The target is the molybdopterin synthase sulfur carrier subunit from Alphaproteobacteria.

Target sequence: MKIKLEFFGPVRDRIGDYPATLTLDACPQTLDALVATLAGQLENGGVLLDPHLRIAINDQLVTRQQTLTLGEGAHIAVLSPFSGG

Starting nanobody, numbered sequentially along the chain: QVQLQESGGGLVQAGGSLRLSCAASERITSDDEFGWYRQAPGKEREFVATIARGDRTFYADSVKGRFTISRDNAKNTVYLQMNSLKPEDTAVYYCAARIELRGLINDYWGQGTQVTVSS

Predicted complex (target, then binder):
Amino acid sequence: MKIKLEFFGPVRDRIGDYPATLTLDACPQTLDALVATLAGQLENGGVLLDPHLRIAINDQLVTRQQTLTLGEGAHIAVLSPFSGG
Amino acid sequence: QVQLQESGGGLVQAGGSLRLSCAASERITSDDEFGWYRQAPGKEREFVATIARGDRTFYADSVKGRFTISRDNAKNTVYLQMNSLKPEDTAVYYCAARIELRGLINDYWGQGTQVTVSS
């Protein structure tokens, strides 16, 4: 399954170079499984284990309670939360 | 130091619309990130929407299709258009920004504006 990747905010600098498209080795059905899959497949993937990061699929933020339904060509965005407040 | 000021909140009946504005005290660009968060009484602050670099937009599941985030860089303002409002949308809405100023990137928060949706 091929997906598209984007990184925004400070995490983009921490991940470094990454492929704009990635073939997933698994078909994750939870947020935790998706993060683990990405972390294992990306060179600096350990940065994704920060629990404060947010993940969006097709422009919609994923919560821990959601069952994921990834389709071919899904857009996965990794977002850095705003600090303070 | 950047200041953010929200406006446009108020009381509206369910099914109605409101547009929130967030004015920034510094010039903003398409590289800056803005977001809207909300906090209902007794609940944790939750994500609503963000507009990121390149005008990429992301929404919470609960508001997707009803809310639209946008920005007008010429006016230093970010908007949240809220349609089909429900009582569960009642909260204080906060604007947040990640802005690069003089080579430094910092996060800023507004003071909040109350939105109340009545049945």

All structures and binding outcomes here are computed predictions, with nothing measured in the lab.

## Mutant 1

Y59P, in the binder's CDR2, is expected to help and gives a new incumbent. Y59 makes backbone hydrogen bonds with target D59 and L61, whereas proline, which has no amide hydrogen to donate, only grazes L61. Binder F58 gains packing on target L61, and binder K64 replaces binder D61 in bonding to target Q60. This local resettling may outweigh the lost backbone pairing.

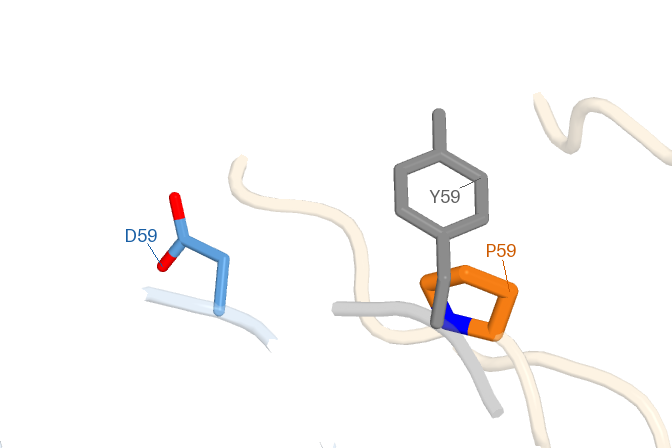
Y59P beside target D59, with the old side chain gray, the new one orange and the target blue. Each close-up shows one of several predicted models, with close polar atoms joined by dashes; some don't hold up in repeat predictions, and the text doesn't count them.

## Mutant 2

E33D, in CDR1, is expected to hurt badly. The shorter acid still packs on target F82 and adds a hydrogen bond to the backbone of target G9. However, binder R45 and R98 lose their bonds to the target backbone at G84 and P81, respectively, suggesting a disturbed hold on the target's C-terminal tail.

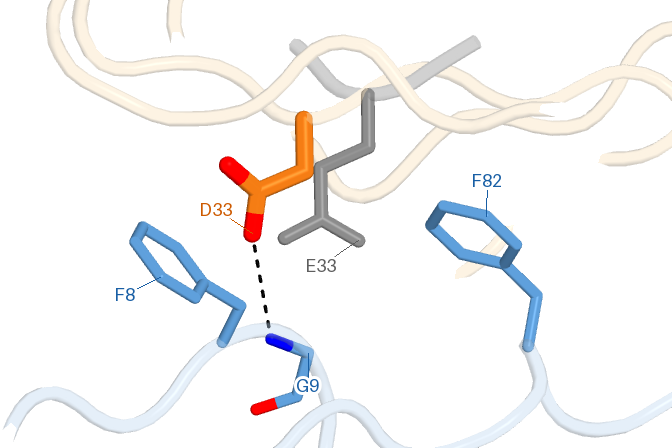
E33D with target F8, G9 and F82.

## Mutant 3

Pairing E33V with R56K in CDR2 is expected to hurt severely. In the incumbent, E33 lies against target F82, while R56 forms salt bridges with target E6 and D59. Lysine keeps the charge but may span two acids less well than arginine's broad guanidinium group. The mutant cannot be placed reliably on the target, and neither edit can be singled out.

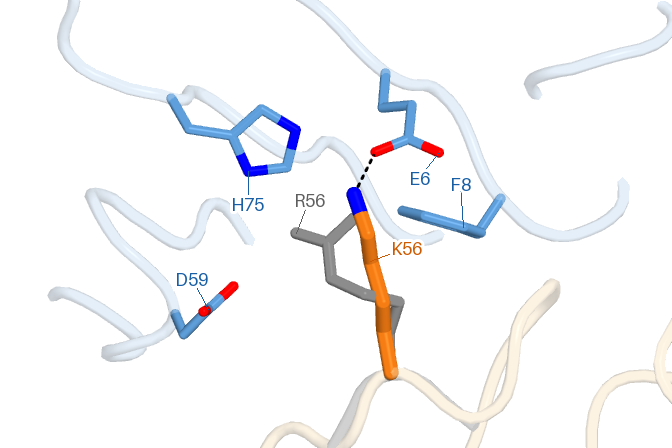
R56K with target E6, F8, D59 and H75.

## Mutant 4

E33M, R53Q, F58E and R98M, spread over all three CDRs, are together expected to hurt greatly. No trustworthy complex emerges, so only the old contacts offer clues. The edits remove R53's salt bridge to target E6 and change both E33 and R98, which pack on target F82. They also put an acid where F58 covers target A56, L61 and L79, close to the already negative D59.

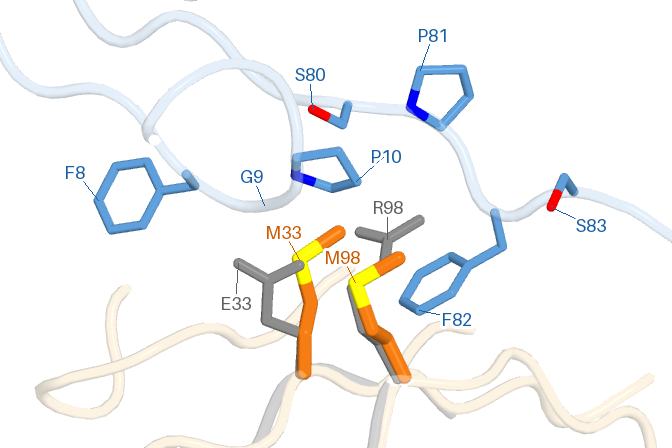
R98M and E33M, laid onto the incumbent's pose, near target F8, P10, P81 and F82.

## Mutant 5

The combination of E33M, T57H, P59F and R98Q is expected to hurt a great deal. M33 and Q98 both keep contact with target F82, but glutamine lacks the arginine's packing on target P10. In CDR2, H57 stays as peripheral as the threonine, and F59 restores backbone pairing with target D59 and L61 while binder F58 comes off L61. Either loop's lost packing could contribute.

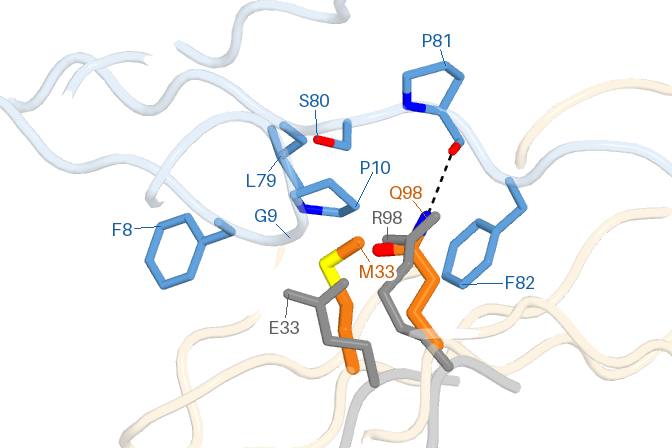
R98Q and E33M among target F8, P10, P81 and F82.

## Mutant 6

A52V in CDR2 and I105N in CDR3 are expected to help, and both join the incumbent. Valine keeps alanine's contact with target F8 and offers the ring more nonpolar surface. I105 has no steady partner, whereas asparagine hydrogen bonds to target D13. Both changes suit their surroundings, so the credit cannot be divided.

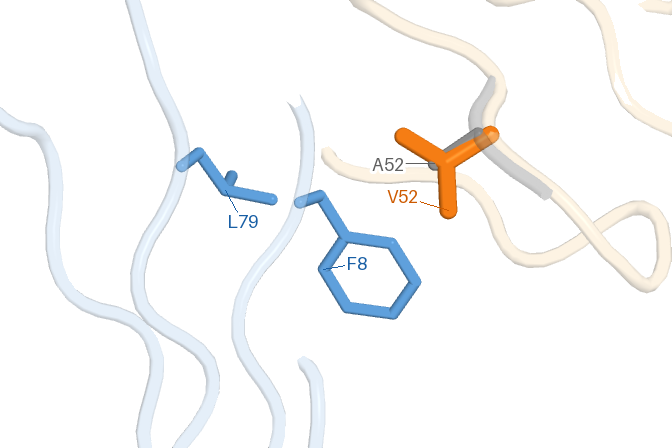
A52V beside target F8 and L79.

## Mutant 7

F58V, in CDR2, is expected to make little difference and is not kept. Valine gives up target A77 but still packs on target A56, D59, L61 and L79. Binder R53 gains a salt bridge to target E6, and binder R56 reaches target H75. This mostly hydrophobic patch apparently does not require an aromatic ring.

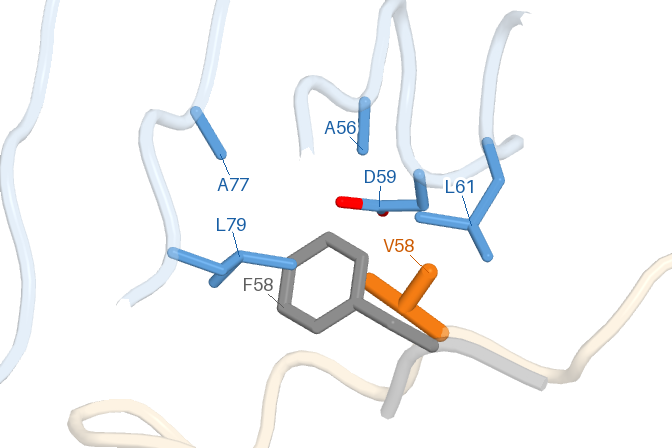
F58V against target A56, D59, L61, A77 and L79.

## Mutant 8

Taken together, E33D, P59Y, I99L and L104E are expected to hurt. D33 still packs on target F82, Y59 only skims target L61, and CDR3 positions 99 and 104 have no steady contact before or after. Binder R98 loses target G9, and binder D107 loses a hydrogen bond to target S83. E33D is a suspect given its effect alone, though the contacts do not explain the milder penalty here.

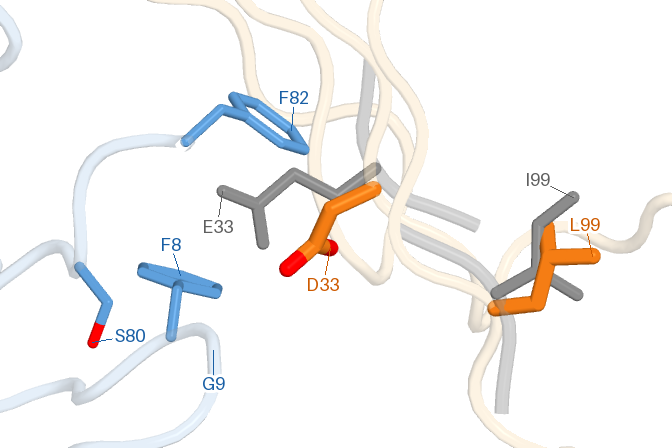
E33D and I99L with target F8, G9, S80 and F82.

## Mutant 9

G35L, at the end of CDR1, is expected to hurt sharply. Glycine hardly meets target F82, while leucine packs against it. Binder Y37 then loses both its packing and its backbone hydrogen bond there, and binder R45 loses its bond to target G84. The glycine probably leaves room that the tail needs to settle against the framework.

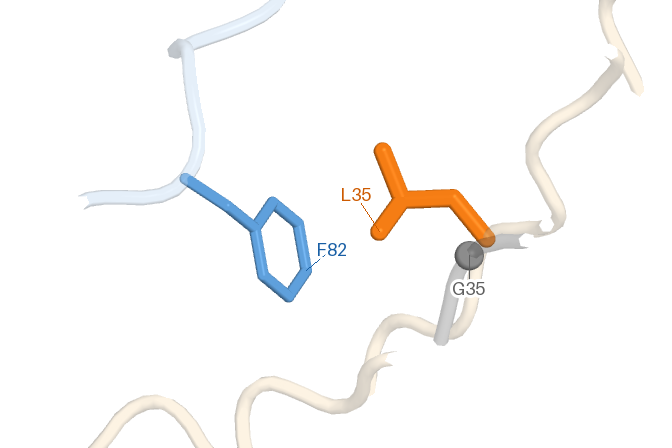
G35L next to target F82.

## Mutant 10

R56K, F58Q and P59M in CDR2, with D107S in CDR3, are expected to hurt heavily. The resulting pose is too uncertain to read. The edits alter R56's pairing with target E6 and D59, make position 58 polar, remove the proline, and shorten a side chain that holds target F82 and S83. Any of these could matter.

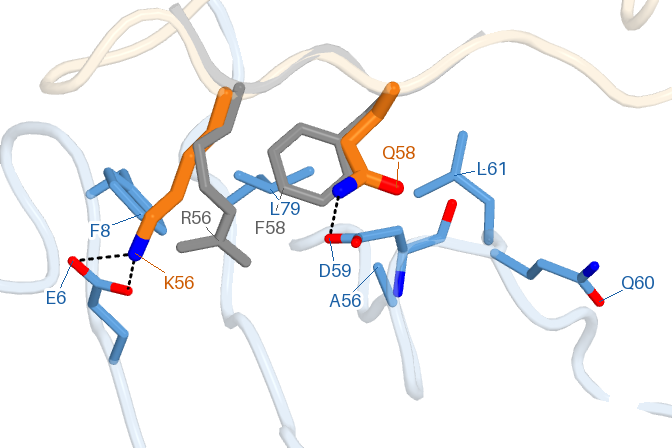
F58Q and R56K near target E6, F8, D59, L61 and L79.

## Mutant 11

G35D with F58Q is expected to hurt substantially, and no dependable pose results. Aspartate brings bulk and charge to the seemingly tight space beside target F82, while glutamine offers a polar amide to target A56, L61 and L79. Both are plausible mismatches, but neither is tested alone.

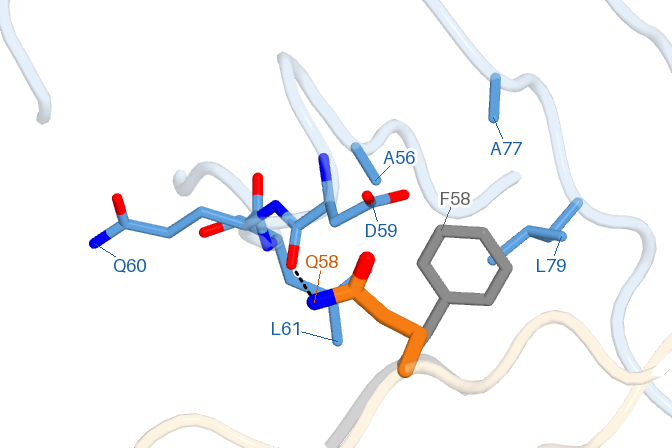
F58Q with target A56, D59, L61, A77 and L79.

## Mutant 12

V52P, G54Y and P59Y in CDR2, plus N105T in CDR3, are expected to hurt badly. P52 still packs on target F8 and Y54 finds no steady partner, while T105 drops the hydrogen bond to target D13. Y59 regains backbone pairing with target D59 and L61, but binder Y37 and R45 lose their bonds to the tail's backbone. Extra CDR2 contacts do not appear to offset losses elsewhere.

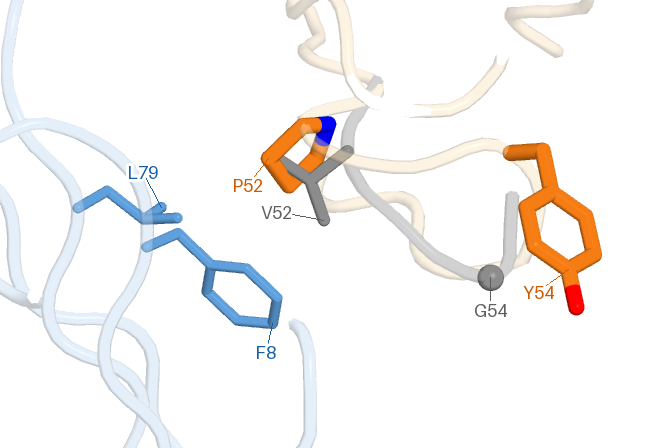
V52P and G54Y near target F8 and L79.

## Mutant 13

F58V, combined with the CDR3 edits A97F, I99L and E100K, is expected to help, and all four pass into the incumbent. E100 has no steady contact, whereas lysine forms a salt bridge with target D13. Position 97 still only brushes target F82, and position 99 remains without a partner. V58 packs as it does in mutant 7, where it is neutral alone, so the gain likely involves CDR3. The charge reversal is the most visible explanation, but it is not isolated.

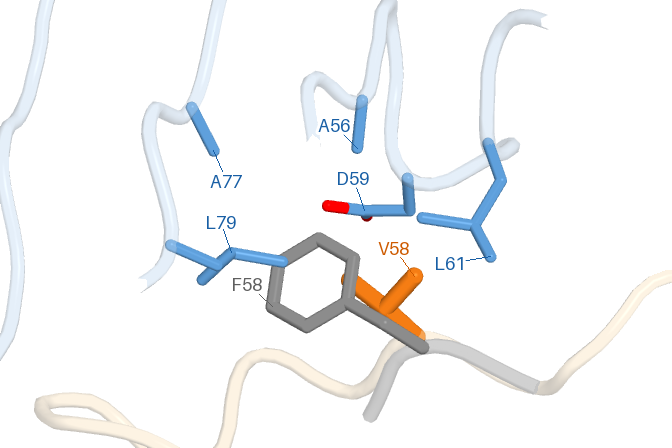
F58V among target A56, D59, L61, A77 and L79.

## Mutant 14

On its own, E33L is expected to hurt severely, leaving no reliable placement on the target. Leucine might seem a natural partner for target F82, on which E33 packs. Yet both a hydrophobic replacement and the shorter aspartate fare poorly, suggesting that glutamate's length and charge matter together. Its contact with F82 does not explain why.

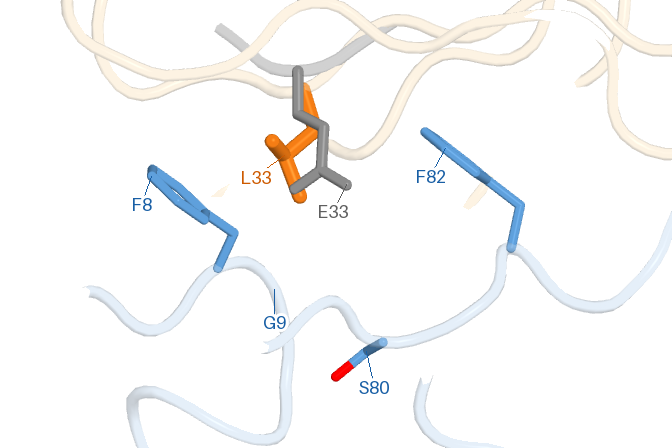
E33L with target F8, G9, S80 and F82.

## Mutant 15

R53K, V58N, P59F and R98H are jointly expected to hurt greatly, and their contacts cannot be established with confidence. In the incumbent, R98 lies along target G9, P10 and F82 and bonds to the target backbone at S80 and P81, a span histidine probably cannot match. The mutant also alters R53, which pairs with target E6, makes position 58 polar and removes the proline, so the cause stays unresolved.

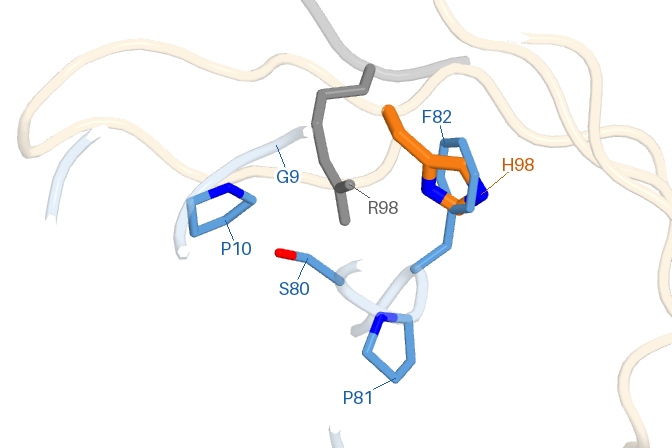
R98H, laid onto the incumbent's pose, with target G9, P10, S80, P81 and F82.

## Mutant 16

F34L in CDR1 and D107V in CDR3 are expected to hurt by a wide margin. Position 34 has only marginal contact with target F82 either way. V107 keeps packing on that ring, but its side chain cannot replace aspartate's hydrogen bond to the backbone of target S83. Binder Y37, R45 and W109 also lose their bonds to the tail's backbone. This suggests an interdependent network, although F34L may share the responsibility.

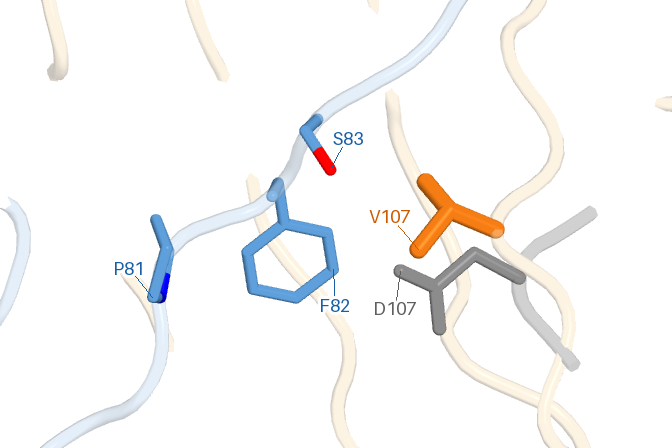
D107V beside target P81, F82 and S83.

## The resulting design

The best design overall is mutant 13, which carries A52V, F58V, Y59P, A97F, I99L, E100K and I105N. It is predicted to bind far better than the starting nanobody, with a confidently modelled interface.

Final sequence: QVQLQESGGGLVQAGGSLRLSCAASERITSDDEFGWYRQAPGKEREFVATIVRGDRTVPADSVKGRFTISRDNAKNTVYLQMNSLKPEDTAVYYCAFRLKLRGLNNDYWGQGTQVTVSS

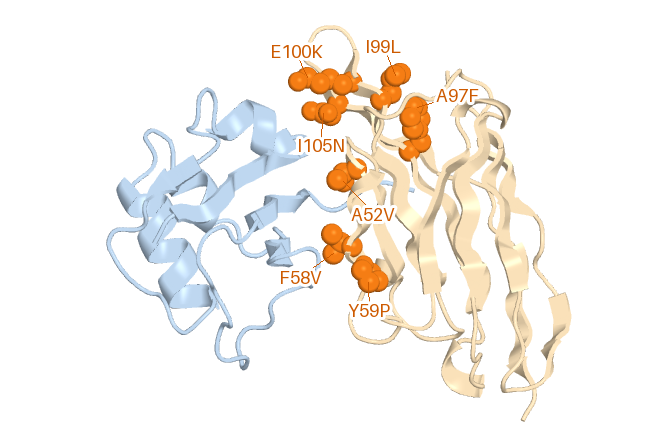
The final complex, with the target pale blue, the binder pale orange and side chains that differ from the start as orange spheres.

## What this target wants

The predictions favor a binder that surrounds target F82 and hydrogen bonds to the tail's backbone from S80 to G84. Binder E33, Y37, A96, R98, D107 and W109 pack around the ring, while Y37, R45, R98, D107 and W109 supply the bonds. Single edits support keeping glutamate at 33 and glycine at 35. The case for R98 and D107 rests on their contacts and on combined edits.

Along the target's strands, the favored binder has nonpolar side chains at 52, against target F8, and at 58, where valine and phenylalanine do about equally well. Proline is preferred to tyrosine at binder 59, and arginines at 53 and 56 complement the acidic patch of target E6 and D59. Target D13 appears to reward a hydrogen bond donor at binder 105 and a positive charge at 100, though each arrives alongside other edits.

The predictions argue against shortening binder E33 or making it hydrophobic, adding bulk at 35 and, less certainly, putting polar residues at 58. A new contact that comes at the cost of hydrogen bonds to the target's tail is generally expected to be a poor trade.